Side-chain substitutions in a minibinder against a Streptomyces glyoxalase

The site on this Streptomyces glyoxalase poses a mixed chemical problem. It combines strand edges, a loop rich in glycine and proline, and a helix that carries both charged and nonpolar side chains. A binder has to cover the nonpolar patches while supplying partners for the polar groups it shields from water. All structures and effects described here are computed predictions, with no binding measurements behind them.

Target sequence: MTILKTYARLWTEDLDRALPLLEQLTGAQVDLRLTFHAVELAALGDFLVIAGPADERAKYAHASATVVVDDLDDLRTTLTAAGATVTTPTTAGPTGRFLYARHLDGAEIEYVEWTPELRRRLLGR

Starting binder sequence: NNPNGVYLTYEELTAQIAFLREAIKELEEEIEELEESGGDEEVIEALREQVREIEEYLRELLRQREQLQ

Structure prediction before any mutation:
């Protein structure tokens, strides 16, 4: 398996207020925007900005990153062999499949396998 | 700037909607098998919660695709 993209997660109350500085700093534009549950997400450069009311965005604060991979099952096998704990088992989501895993040192990460269509549009492969 | 390039496209939404429907179907079959065999109630409830979460995703994606027509 290969890591295709790594996003650092950021949390904010208001997406429209947070994005202009990040666009300036990265020189990038938002290339994916999603609305799910009571939060809105925007992918911008290597940031994934999670916006919403404090109690709703807090549900995502346990994980520091979102990492896109080409083979989520192979990733899960590698993680568990290394002693990581799957904290959310593989499930279907709005852009493909995902899981959460907590690494031995306590870092928790969302791992995502995008649909082929979305992967092709955002990464060209 | 292309607004459709930022959000999921009609094709992307259609593919993911089909994937979510199949995922729900598989989970509901697993729940039925466990209920008929007297399976662990905690496992069954976890699967029901997973179905409810996927249904919320599906409802939102259907709404988004409808707005593109």
């Amino acid at each position: 398996m290969t890591i295709l993209k790594t996003y650092a997660r950021l949390w904010t109350e208001d997406l429209d207020r947070a994005l202009p500085l990040l666009e300036q700093l990265t020189g990038a534009q938002v290339d994916l925007r999603l609305t799910f549950h009571a939060v809105e997400l925007a992918a911008l450069g290597d940031f994934l900005v999670i916006a919403g009311p404090a109690d709703e965005r807090a549900k995502y604060a346990h994980a520091s990153a979102t990492v896109v991979v080409d083979d989520l099952d192979d990733l899960r096998t590698t993680l568990t062999a290394a002693g990581a704990t799957v904290t959310t088992p593989t499930t279907a989501g709005p852009t493909g499949r995902f899981l959460y895993a907590r690494h031995l040192d306590g870092a928790e990460i969302e791992y995502v396998e995008w649909t082929p269509e979305l992967r092709r549009r955002l990464l060209g492969r | 700037n292309n607004p459709n390039g930022v959000y999921l496209t009609y094709e992307e939404l259609t593919a993911q909607i089909a994937f979510l429907r199949e995922a729900i179907k598989e989970l509901e079959e697993e729940i039925e098998e466990l209920e008929e065999s007297g399976g662990d109630e905690e496992v069954i409830e976890a699967l029901r919660e997973q179905v409810r979460e996927i249904e919320e995703y599906l409802r939102e994606l259907l709404r988004q695709r409808e707005q593109l027509q």

The 69-residue binder meets the target through an N-terminal loop and two helices. Each design is compared with the baseline, the best sequence up to that point, which is initially the starting binder.

L20I, in the binder's first helix, is predicted to weaken binding sharply. The original leucine rests against target A92 and G93, whereas the isoleucine design yields no reliable model of the complex. Branching next to the backbone may fit this flat stretch poorly, but there are no new contacts against which to test that idea.

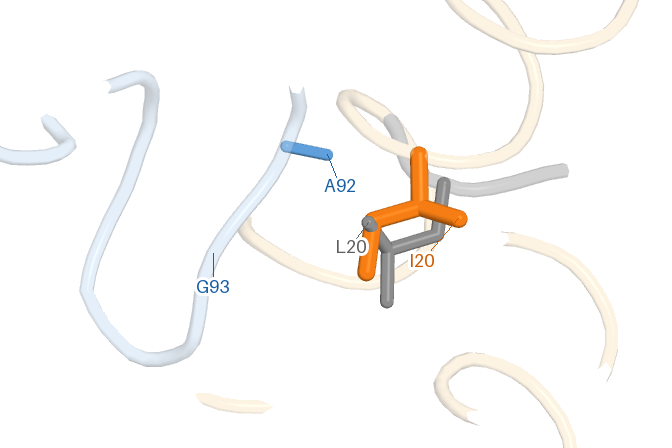
L20I beside target A92 and G93, with the old side chain in gray, the new one in orange and target residues in blue. Throughout, dashed lines are the polar contacts of just the one model drawn; the description keeps to bonds found in a majority of the models.

L8V, in the binder's N-terminal loop, is computed to be highly unfavorable. Leucine here touches both target L34, on a strand, and target L118, on a helix. With valine the binder cannot be placed with confidence, plausibly because the shorter side chain cannot span the two nonpolar partners.

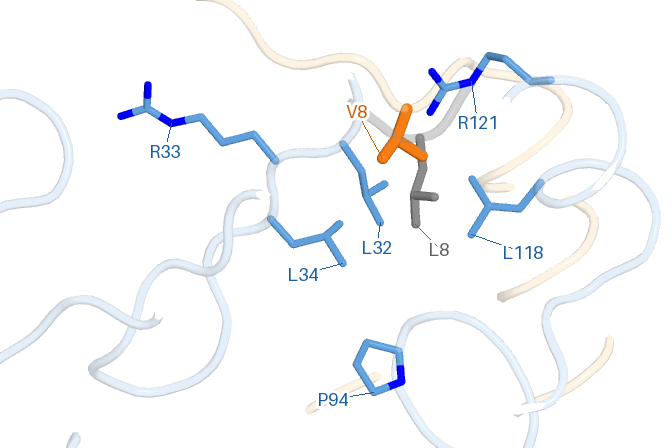
L8V with target L32, R33, L34, P94, L118 and R121.

Y57Q, in the second helix, is predicted to weaken binding. The tyrosine lies over target G93 and P94, while glutamine instead contacts target F36 and hydrogen bonds to the backbone of target A92. Binder L8 also loses target L34, and binder L20 loses target G93. The new hydrogen bond apparently does not compensate for removing a ring from the glycine-proline surface.

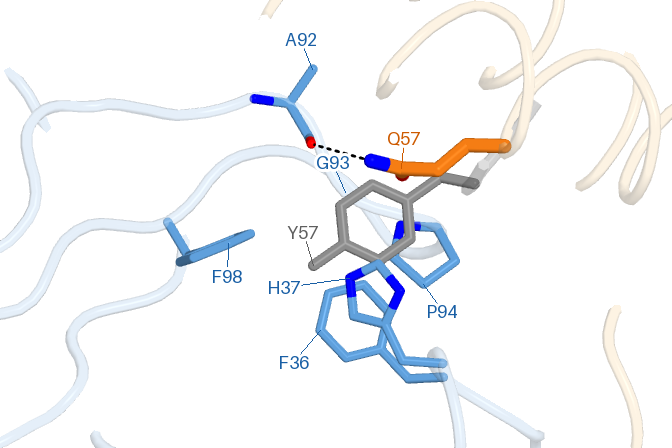
Y57Q near target F36, A92, G93 and P94.

The pair G5P+Q16L is computed to be unfavorable. Proline in the binder's loop preserves the backbone hydrogen bond that glycine makes to target R121. In the first helix, leucine keeps the glutamine's contact with target P94 but gives up its contact with target T115 and its hydrogen bond to the backbone of target G93. That lost bond is a plausible cause, although the two substitutions are not separated here.

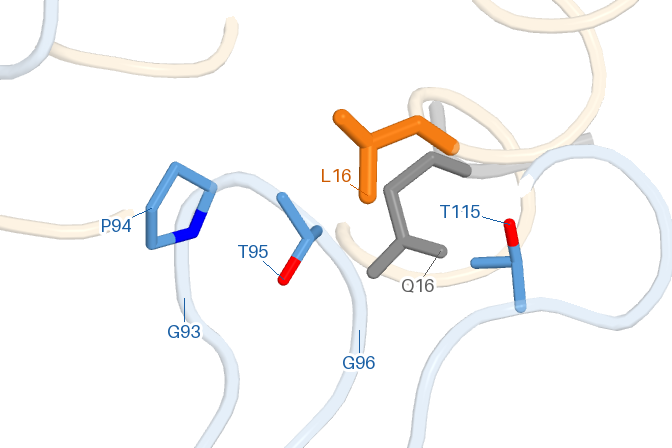
Q16L with target G93, P94, T95, G96 and T115.

For I54R+E56F, both in the second helix, the prediction is much weaker binding. In the baseline, binder I54 sits against target A92 and binder E56 only grazes target H37. The new design has no dependable bound arrangement. A long, charged arginine may suit the small nonpolar alanine poorly, but the phenylalanine could also be responsible.

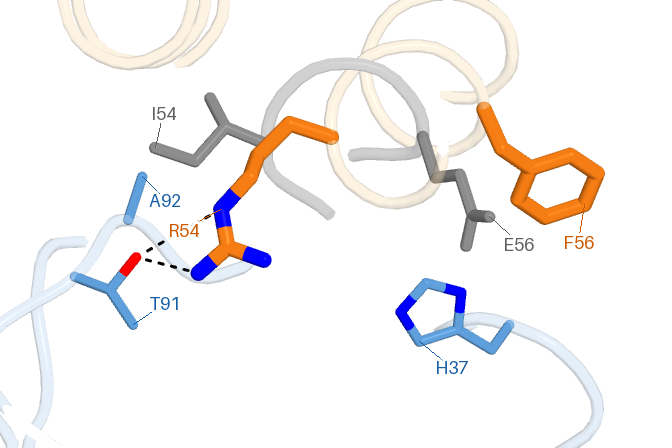
I54R+E56F near target H37, T91 and A92.

Y57F+E60S, in the same helix, is computed to be unfavorable. Phenylalanine retains the tyrosine's contacts with target G93 and P94 and adds target F36, while serine loses the glutamate's contact with that same F36. Binder L8, L20 and Q50 lose contacts with target L34, G93 and T91, respectively. Keeping an aromatic ring is thus insufficient in this pair, and the cost cannot be assigned to either substitution.

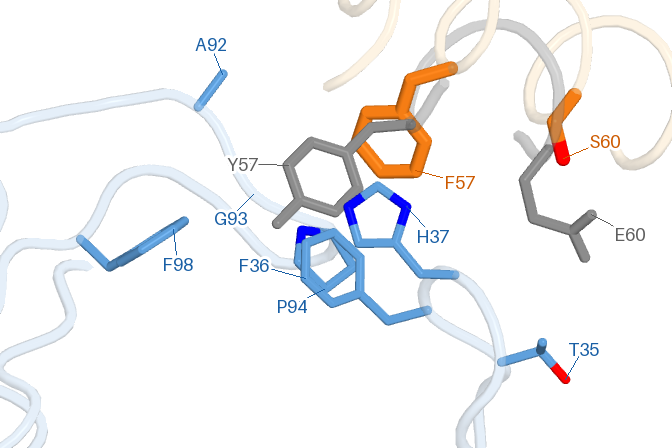
Y57F+E60S with target F36, G93, P94 and neighboring residues.

Q50L, earlier in the second helix, is predicted to weaken binding. Glutamine both touches target T91 and hydrogen bonds to it, whereas leucine can only touch it. Binder L8 and L20 again part from target L34 and G93. The result suggests that the threonine is better served by a polar partner than by nonpolar contact alone.

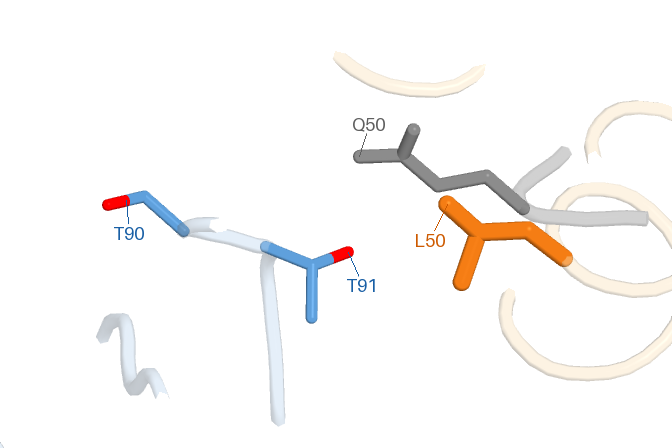
Q50L beside target T90 and T91.

L8V+F19I is computed to be strongly unfavorable. It replaces the loop leucine that spans target L34 and L118 and the first-helix phenylalanine that lies against target A92 and R97, and no credible complex emerges. Because L8V alone has a similar effect, this design says little about isoleucine at binder position 19.

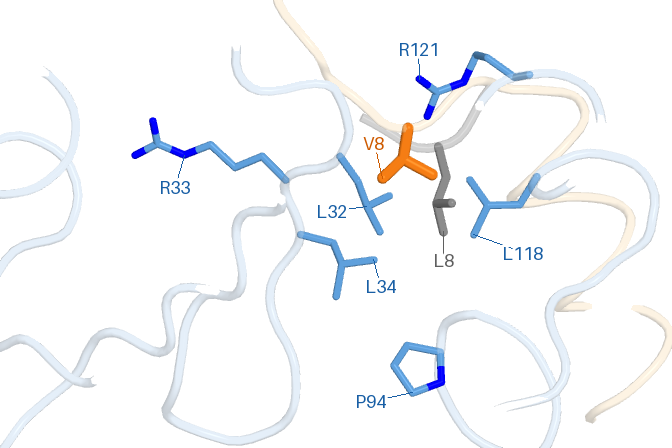
L8V among target L32, R33, L34, P94, L118 and R121.

N4S leaves predicted binding essentially unchanged. Neither asparagine nor serine makes a persistent target contact from this position in the binder's loop, which is consistent with a neutral exchange of small polar groups. The starting sequence remains the baseline.

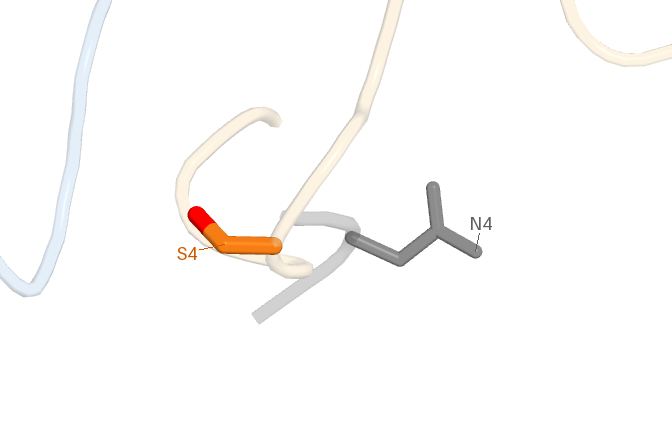
N4S, with the old binder laid onto the new pose and no target residue close enough to be drawn.

F19Y, in the first helix, is predicted to weaken binding substantially. Phenylalanine contacts target A92 and R97, while tyrosine keeps R97 but trades A92 for target G96. Binder L8, L20 and Q50 each lose a contact as well. The added hydroxyl gains no hydrogen bond to the target, and its bulk and polarity may displace the helix enough to disturb these other positions.

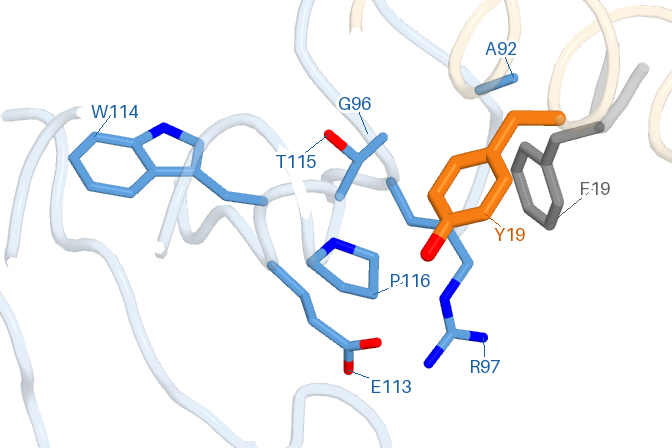
F19Y with target A92, G96, R97, T115 and nearby residues.

Q16S, also in the first helix, is predicted to strengthen binding. Glutamine hydrogen bonds to the backbone of target G93 and touches target P94 and T115, whereas serine makes a hydrogen bond to the backbone of P94. Binder F19 gains contact with target G96, and binder Y7 and Q50 gain hydrogen bonds to target E40 and the backbone of target T90, although binder E60 leaves target F36. A short polar side chain may let the helix settle against the loop while still bonding to it. Q16S enters the baseline.

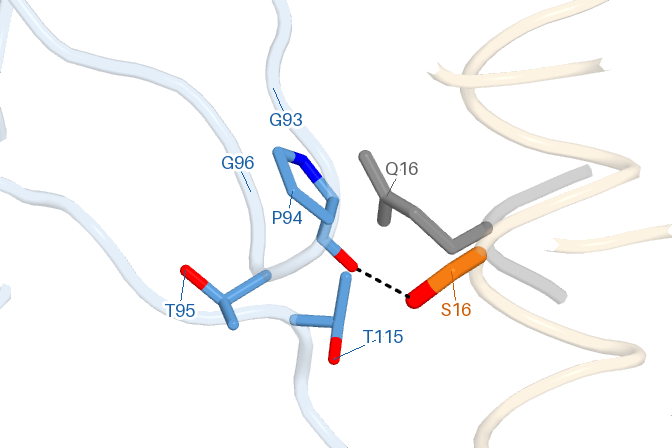
Q16S beside target G93, P94, T95, G96 and T115.

With E12W, one helical turn away, the computed effect is severely unfavorable. The glutamate forms a salt bridge with target R121 and lies against target E117, L118 and R121. Tryptophan retains only L118, and binder Y7 loses its hydrogen bonds to target E40 and R121. The large ring probably both removes a useful charge pair and crowds the adjacent binder loop.

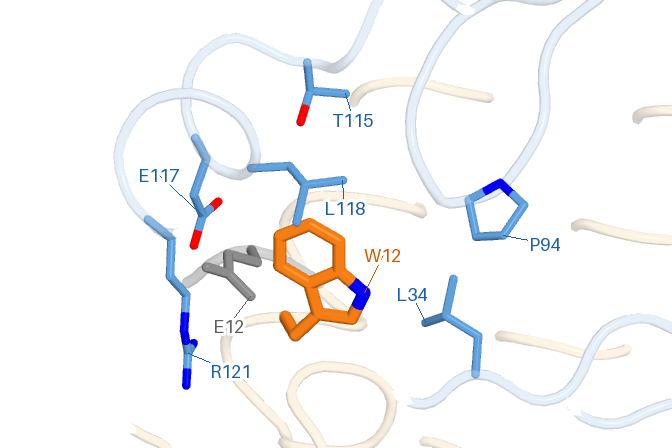
E12W with target E117, L118, R121 and surrounding residues.

S16L is predicted to weaken binding greatly. Leucine touches target P94 but cannot reproduce the serine's hydrogen bond to its backbone, and binder L8 and L20 lose target L34 and G93. Together with the glutamine and serine results, this suggests that binder position 16 needs a hydrogen-bonding group, preferably a small one.

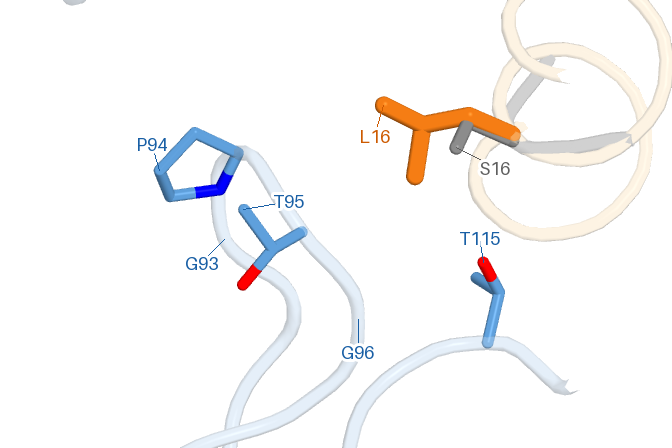
S16L near target G93, P94, T95, G96 and T115.

V6G, in the N-terminal loop, is computed to be favorable. Glycine gives up the valine's contacts with target V30 and R33 but keeps the backbone-to-backbone hydrogen bond with R33. Binder N2 now hydrogen bonds to the backbone of target V30 and touches target D31, and binder E11 forms a salt bridge with target R120, while binder Y7 loses its backbone bond to target R121. Glycine's conformational freedom may let the loop follow the strand edge more closely. V6G joins Q16S in the baseline.

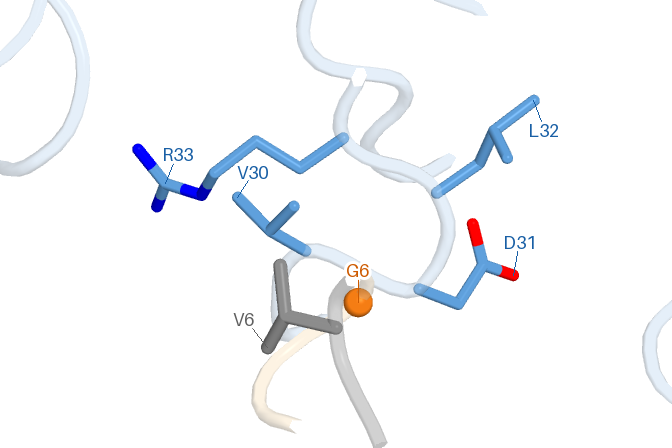
V6G alongside target V30, D31, L32 and R33.

F19L+L61M, with one substitution in each helix, is predicted to strengthen binding. Leucine at binder position 19 contacts target A92, G96 and R97, just as phenylalanine does, and methionine at position 61 preserves the contact with target P94. Binder S16 gains packing against P94, while binder I54 loses target A92. These small shifts do not clearly explain the improvement, and neither substitution can be credited alone. Both are carried forward.

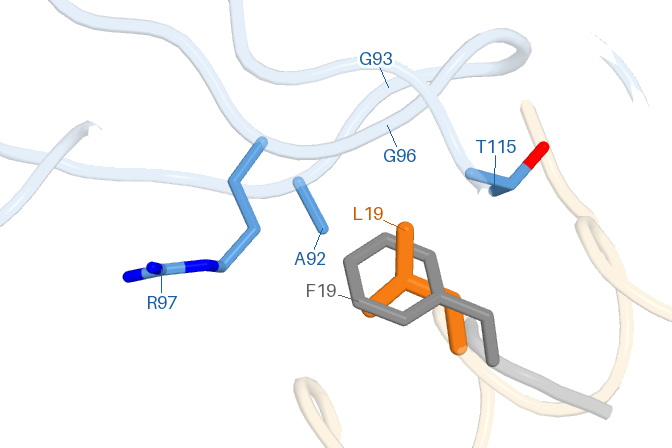
F19L with target A92, G93, G96, R97 and T115.

For E11N, in the first helix, no appreciable change in binding is predicted. The glutamate lies against target E117, bringing two negative charges together, while asparagine is neutral and makes only marginal contact. Relief of repulsion may be offset by the lost packing. The baseline keeps its glutamate.

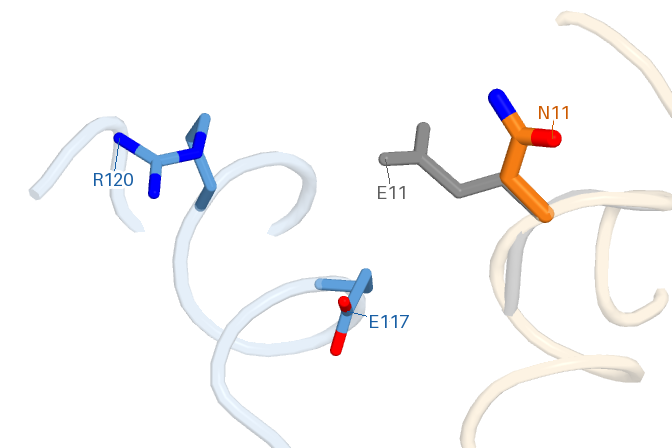
E11N near target E117 and R120.

The best design overall is V6G+Q16S+F19L+L61M. It is computed to be far more favorable than the starting binder, and its interface is modelled with confidence.

Final binder sequence: NNPNGGYLTYEELTASIALLREAIKELEEEIEELEESGGDEEVIEALREQVREIEEYLREMLRQREQLQ

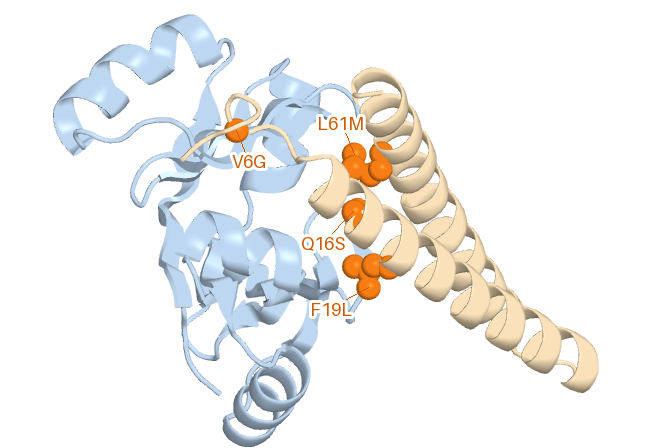
The final complex, with the target in pale blue, the binder in pale orange and side chains that differ from the start as orange spheres.

Against this target, the predictions favor a binder that holds two neighboring regions at once. At the target's strand and helix, they favor glycine at binder position 6, with its backbone bonded to target R33, leucine at position 8 to span target L34 and L118, and glutamate at position 12 to pair with target R121. The contact between binder L8 and target L34 disappears in every unfavorable design whose contacts can be examined, so it appears sensitive to changes across the interface.

Around the target's glycine-proline loop, the predictions favor a small hydrogen-bonding side chain at binder position 16, leucine at position 20 against target A92 and G93, and a polar partner for target T91 at position 50. Tyrosine at binder position 57 covers target G93 and P94, and nonpolar side chains suit positions 19 and 61, with leucine and methionine favored as a pair. Binder positions 4 and 11 tolerate the polar exchanges tested. The predictions argue against valine at binder position 8, isoleucine at 20, tyrosine at 19, glutamine at 57 and the pairs I54R+E56F and Y57F+E60S, and against replacing the polar groups at 12, 16 or 50 with hydrophobic bulk.